# Sequence changes in a minibinder against a streptococcal DUF1934 family protein

The target is a DUF1934 family protein from an unclassified Streptococcus.

Target sequence: MTSIPLKENLFREKMTAVRIVHAETGQLLGSANSMDFYPNTLSLFAIVDFFKIKPRTNYVLTVTVILPENGANLLYATRVNLEEEKINYRDEQGYGLANGSFDFQLSLNTKTDCLLLFSLIDEEGNELDTAYNYFKFI

Starting binder sequence: MKKKKRQPVEISLSDEKGKPKTFYFEYEEDDDDKNIIFRATGTIAKLTEKEYKLLRKLLVKLFKSQ

Computed backbone of the complex, before any changes:
Amino acid sequence: MTSIPLKENLFREKMTAVRIVHAETGQLLGSANSMDFYPNTLSLFAIVDFFKIKPRTNYVLTVTVILPENGANLLYATRVNLEEEKINYRDEQGYGLANGSFDFQLSLNTKTDCLLLFSLIDEEGNELDTAYNYFKFI
Amino acid sequence: MKKKKRQPVEISLSDEKGKPKTFYFEYEEDDDDKNIIFRATGTIAKLTEKEYKLLRKLLVKLFKSQ
Repeated sequence: MTSIPLKENLFREKMTAVRIVHAETGQLLGSANSMDFYPNTLSLFAIVDFFKIKPRTNYVLTVTVILPENGANLLYATRVNLEEEKINYRDEQGYGLANGSFDFQLSLNTKTDCLLLFSLIDEEGNELDTAYNYFKFI
Repeated sequence: MKKKKRQPVEISLSDEKGKPKTFYFEYEEDDDDKNIIFRATGTIAKLTEKEYKLLRKLLVKLFKSQ
């Protein structure tokens, strides 16, 4: 029987959606983006929807930029620890739905393809989920 | 009454060949939300799986100490 390769712990501790907008306008960062000039620095705002996370638990969320010619660099890291009232529809084990948001900056020296990689990490350092967000800057 | 401050943190990892890989972090505490923002200057694309796991554990430890 052939199966789709699935993530471990498939229905817990995941990022349902990541939305990235321009911090100044609120406009969604497009998959193709025309820039007025390079080098340039974008102020961005990320909105992350969490699926089935526990309250009072120290998760770590990281953002990494990956460029084809320049490797990968960690841009942002934060603790995600939410009180019960911030987590909706909690099940019997306390897992529920939440979201978070934060500002970060992206510096681009030239036109390029770009991957913004979001990683959700548990208290043991295990990578629970990753989200790949691809953009082209022209 | 906490203020945002920048404190440099240097984290060094050794690859399987024994050569160090160094990450330079600065962090700012958000007084009201207890969120911590890091900036990193290291390249992580060349980390082995063991080194990446160690980096994740160090980040967890750093955030626990807050």

All structures and outcomes described here are computed, and none is measured.

## 1. N35G + Y52M + V60W

In the starting binder, strand residue N35 grazes target R79. On the helix, Y52 hydrogen-bonds to target E127 and V60 rests against target E123. The calculation disfavors this mutant, so the start remains the running best. No reliable pose emerges; tryptophan may be too bulky at position 60, although its effect is not isolated.

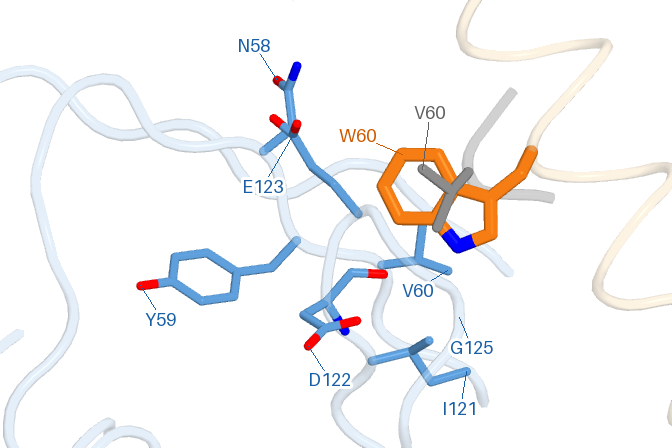
V60W near target I121 and E123, with the old side chain gray, the new one orange and target residues blue. Dashes in these pictures mark polar contacts in a single prediction; the text follows the consensus of the predictions, so the two can differ.

## 2. I37T + I44N + V60A + K64R

Binder I37 contacts target Y76, loop residue I44 meets target T64 and A72, and helix residues V60 and K64 lie by target E123 and N58, respectively. The changes are predicted to boost binding and are carried forward. T37 keeps the Y76 contact and hydrogen-bonds to target T78, the N44 backbone bonds to target N73, and R64 bonds to the backbone of target E123, which A60 still touches. These polar contacts may outweigh the lost loop packing.

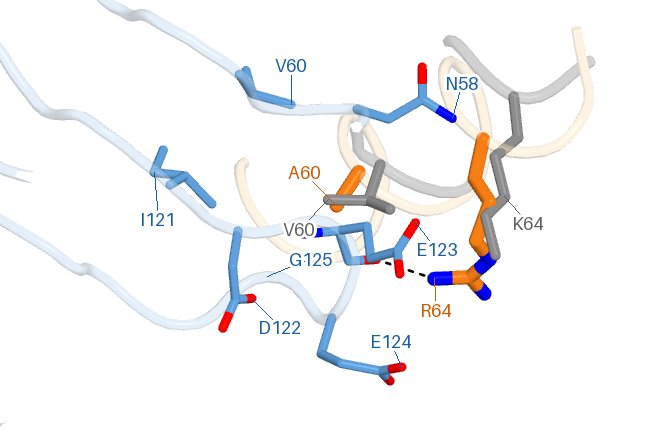
V60A and K64R beside target N58 and E123.

## 3. F38L + Y52W

Binder F38 pairs its backbone with target A77, while Y52 now hydrogen-bonds to target T62 and S119. This mutant is favored and becomes the running best. L38 preserves the pairing, and W52 lies against target T62, I121 and E127, hydrogen-bonding to the last. The larger indole plausibly covers this partly polar patch better.

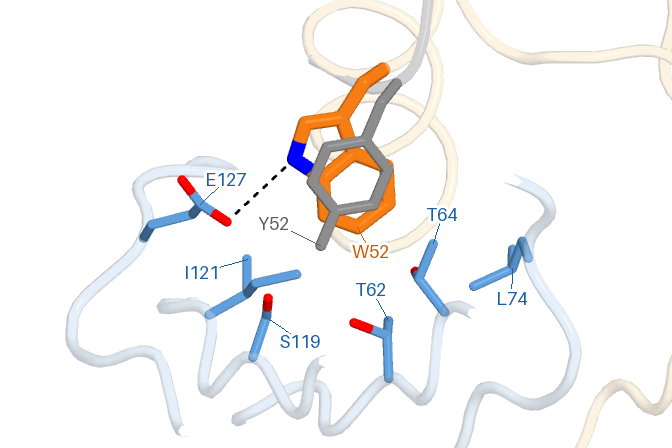
Y52W among target T62, I121 and E127.

## 4. N44D + A45G + L59G

Binder N44 and A45 brush the target strand around N73, and helix residue L59 contacts target A77. Predicted binding diminishes sharply, and the changes are dropped. The binder cannot be placed with confidence. Glycine at 59 probably both removes nonpolar packing and destabilizes the helix.

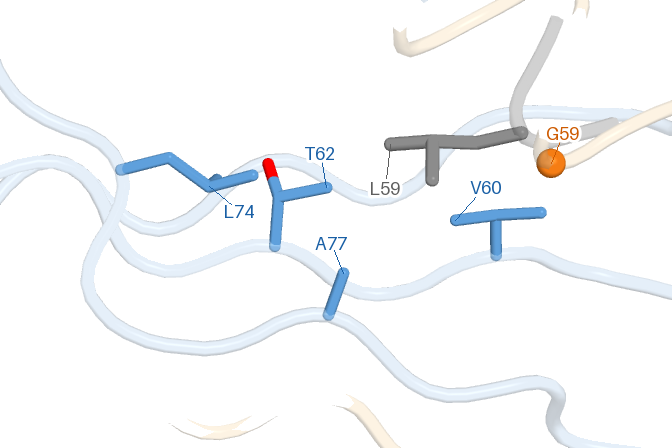
L59G opposite target L74 and A77.

## 5. A45L + K46T + F63A + Q66E

In the binder loop, A45 skims target A72 and N73, and K46 meets target N70 and G71. Helix residue F63 nestles among target V60, A77, T78 and R79, which binder Q66 just reaches. The calculation strongly disfavors the combination and yields no dependable complex. Losing the broadly packed phenyl ring is a likely contributor.

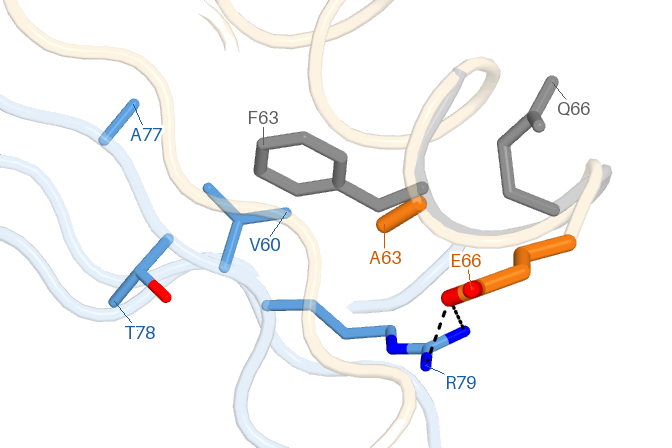
F63A and Q66E with target V60, A77, T78 and R79.

## 6. I36V + T37R + N44D + K46E

Binder I36 lies against target R79, and T37 contacts target Y76 and T78. Binder N44 and K46 sit by target N73 and N70, respectively. The mutant is heavily disfavored. V36 keeps its backbone bonds but loses the R79 packing, R37 lacks the T78 hydrogen bond, and D44 makes no lasting contact. Binder R39 also loses its salt bridge to target D103, suggesting a poorer fit along the strand.

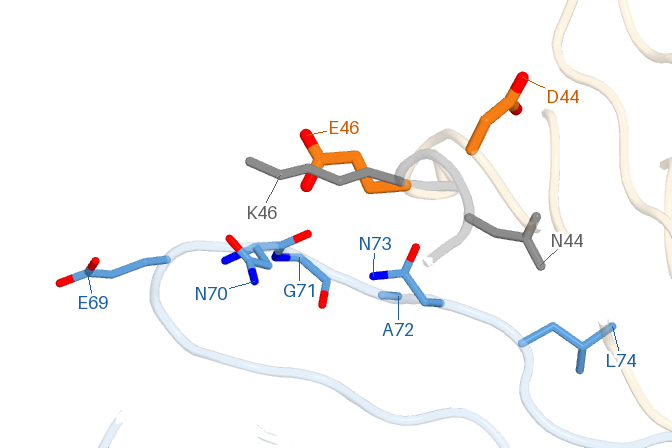
K46E and N44D near target N70, G71 and N73.

## 7. I36Q + A45T

Binder I36 bonds through its backbone to target T78 and R79 and leans on the latter; A45 lightly meets target A72 and N73. The pair is predicted to diminish binding and is not kept. The T45 backbone gains a bond to N73, but Q36 loses the R79 packing and binder W52 shifts off target T62 and I121. Like valine, glutamine may fit position 36 less well than isoleucine.

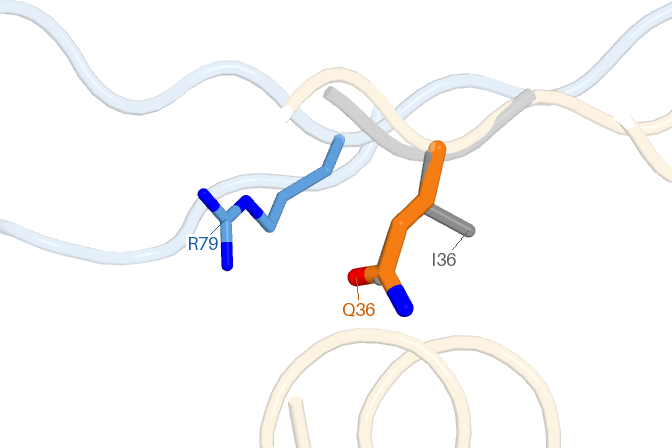
I36Q next to target R79.

## 8. N44P + A45V + W52Y

Binder N44 and A45 graze target N73, while W52 covers target T62, I121 and E127. The calculation shows no clear preference, so the running best stands. P44 and V45 both engage N73, and Y52 hydrogen-bonds to target S119 and E127. These contacts may offset the lost indole packing, so tryptophan does not appear essential.

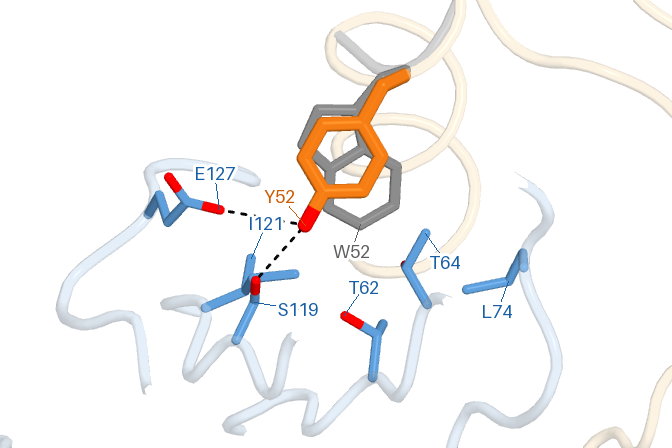
W52Y among target T62, S119, I121 and E127.

## 9. F25R + L38R

F25, on the binder's second strand, contacts target L74, and L38 pairs with the backbone of target A77. A large loss of binding is predicted. No convincing pose is found, perhaps because two charged side chains disrupt nonpolar packing in the binder or at the interface.

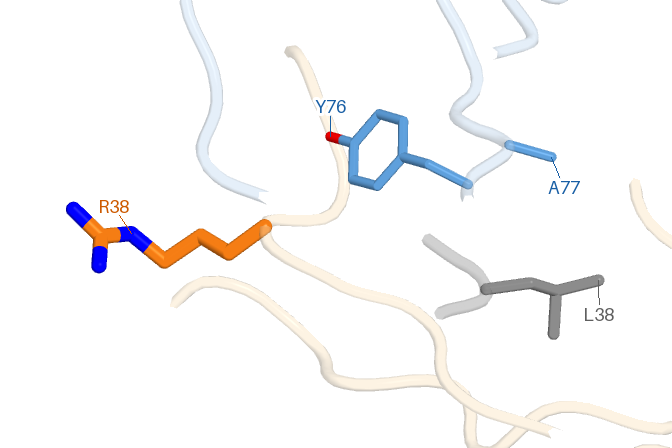
L38R superposed on the earlier pose, beside target Y76 and A77.

## 10. F25W + F63M

Binder F25 touches target L74, and F63 occupies the patch formed by target V60 and A77 to R79. The mutant is strongly disfavored. Both new residues keep those partners, so their own contacts do not explain the result. The cost may be indirect, since binder W52 leaves target T62 and binder L47 loses its backbone pairing with target A72.

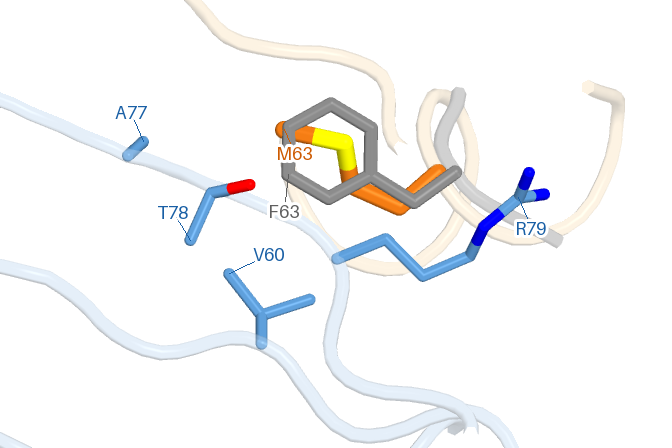
F63M against target V60, A77, T78 and R79.

## 11. L38E + R39L

Binder L38 pairs with target A77, while R39 lies along target Y76 and forms a salt bridge with target D103. These changes greatly diminish predicted binding, leaving no trustworthy pose. Leucine cannot form the salt bridge, and glutamate may put a charge where nonpolar packing is needed.

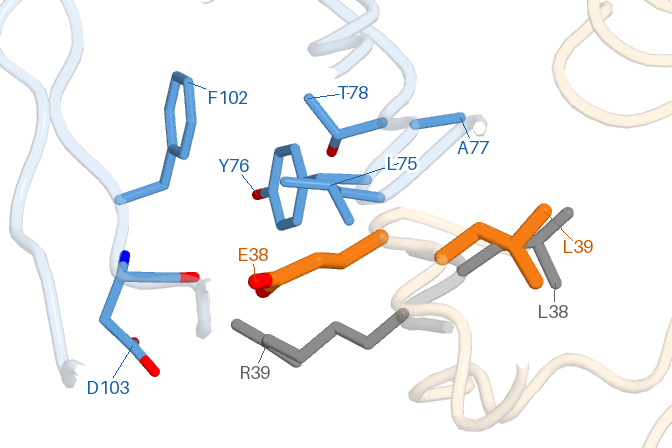
R39L and L38E overlaid on the earlier pose, near target Y76, A77 and D103.

## 12. D31K + T43E + K46I

Binder loop residues D31 and T43 have no persistent target contact, and K46 rests against target N70 and G71. The calculation favors this mutant, which replaces mutant 3 as the running best. I46 contacts target L74 and takes over backbone pairing with target A72 from binder L47, while binder N44 pairs with L74. K31 and E43 make little or no contact, so a better-seated loop is the likeliest explanation.

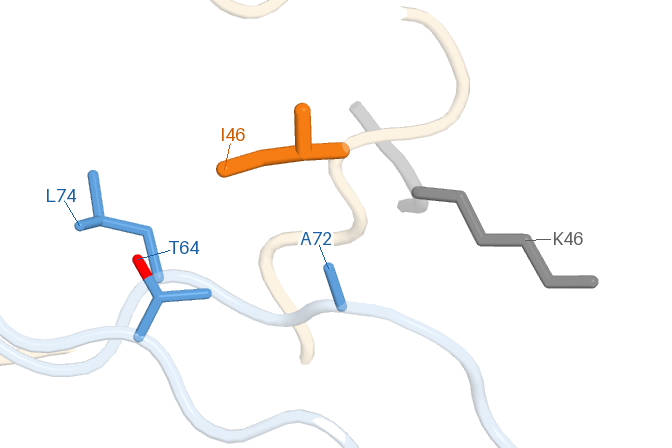
K46I near target T64, A72 and L74, with the old binder overlaid on the new pose.

## 13. E43Q + A45L + I46W + L59K

Binder E43, A45 and I46 run along target A72 to L74, and L59 meets target A77. Modelled binding diminishes steeply, and the changes are discarded. With no reliable pose, the cause is uncertain: bulky residues may crowd the loop, and lysine likely suits the nonpolar A77 site poorly.

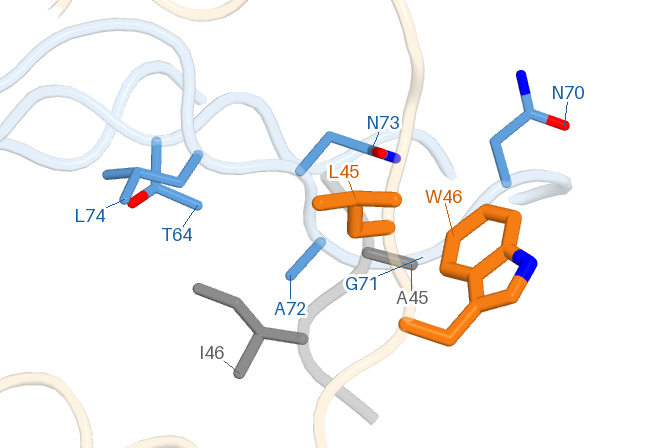
I46W and A45L superposed on the earlier pose, along target A72, N73 and L74.

## 14. A45T + L47D

The backbone of binder A45 bonds to target N73, whereas L47 no longer holds a target contact. A boost in binding is predicted, and both changes join the running best. T45 keeps the backbone bond and adds a side-chain bond to N73, while D47 stays off the target. The hydroxyl may help only in this reseated loop, or I36Q may mask its benefit in mutant 7.

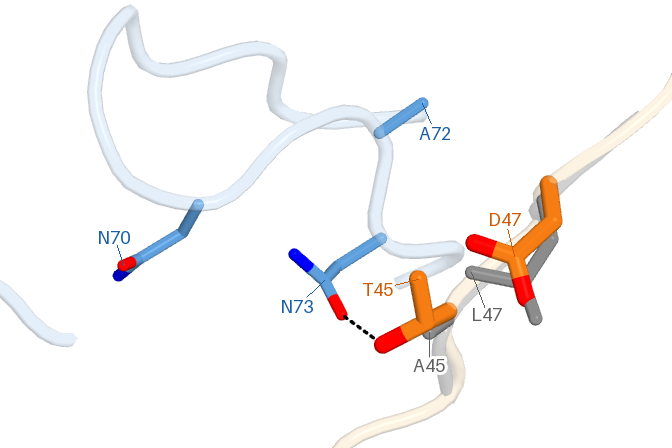
A45T and L47D near target N70, A72 and N73.

## 15. L55R + R64K

On the binder helix, L55 contacts target L74, and R64 lies against target E123 and bonds to its backbone. The calculation disfavors the pair by a wide margin. R55 finds no stable partner, and K64 only grazes target N58 and E123. A charge probably suits L74 poorly, and lysine seems unable to reproduce arginine's reach and hydrogen bonding.

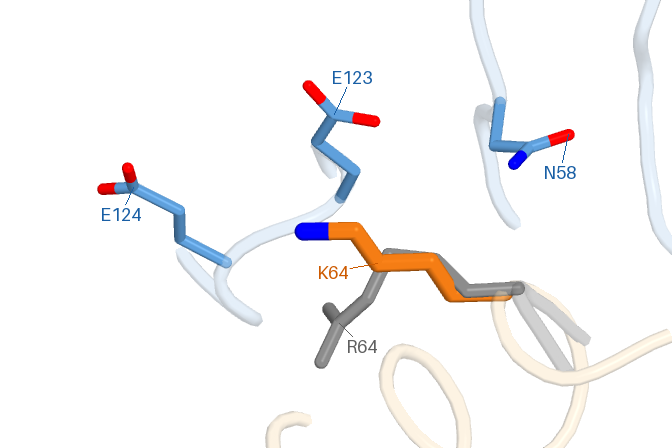
R64K beside target N58, E123 and E124.

## 16. R39V + E43D + K57I + F63L

Binder R39 bridges to target D103, and F63 fills the patch by target V60 and R79; E43 and K57 make only glancing contacts. This mutant is disfavored and set aside. V39 retains target Y76 but loses D103, and L63 no longer packs against R79, although its backbone bond remains. Either loss could account for the decline.

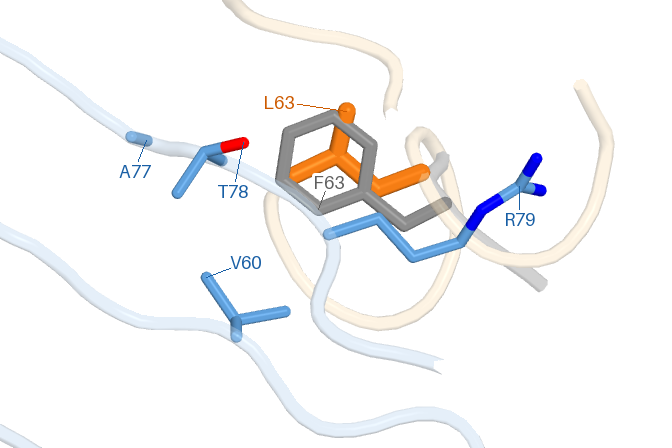
F63L with target V60, A77, T78 and R79.

## 17. L38E + R39K + I46L

Binder L38 and I46 pair with the backbones of target A77 and A72, respectively, and R39 engages target Y76 and D103. Binding is predicted to diminish severely, and no credible pose results. Because the other two changes are conservative, suspicion falls on L38E, in line with the other mutants that place a charge there.

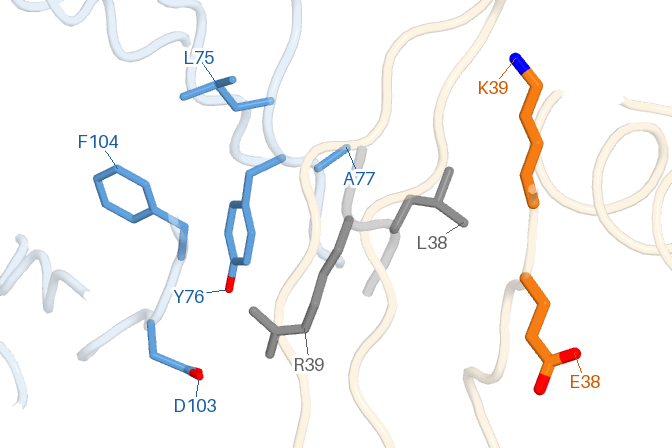
R39K and L38E overlaid on the earlier pose, by target Y76, A77 and D103.

## Final design and target preferences

The overall best is mutant 14, which the calculation favors far above the start. It accumulates the changes of mutants 2, 3, 12 and 14.

Final binder sequence: MKKKKRQPVEISLSDEKGKPKTFYFEYEEDKDDKNITLRATGENTIDTEKEWKLLRKLLAKLFRSQ

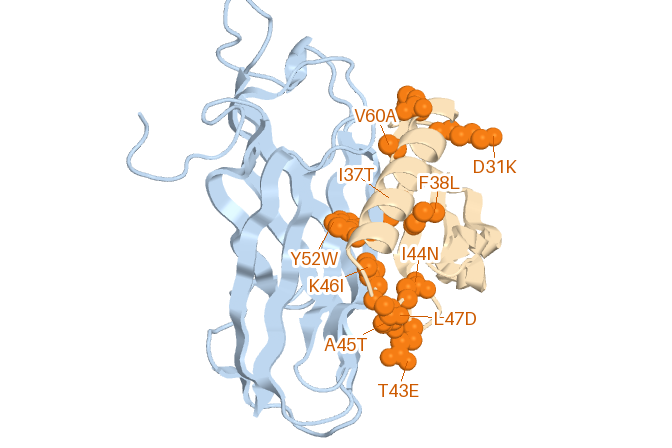
The final complex, with the target pale blue, the binder pale orange and side chains that differ from the start as orange spheres.

The predictions favor a binder whose strand and loop pair with the target backbone from A72 to R79, with a helix packed alongside. No change is tested alone, so preferences at single positions are inferences.

Along the binder strand, they favor isoleucine at 36 against target R79, threonine at 37 for target T78, a nonpolar residue at 38 and arginine at 39 for target D103. The loop works largely through its backbone, with threonine at 45 bonding to target N73 and isoleucine fitting at 46.

Binder F25, L55 and L59 supply nonpolar cover for target L74 and A77. The helix also does best with a hydrogen-bonding aromatic at 52, a small residue at 60, phenylalanine at 63 and arginine at 64 toward target E123. The predictions argue against charges at binder positions 25, 38, 55 and 59, glycine at 59, bulk at 45 or 60, and replacing I36, R39 or F63.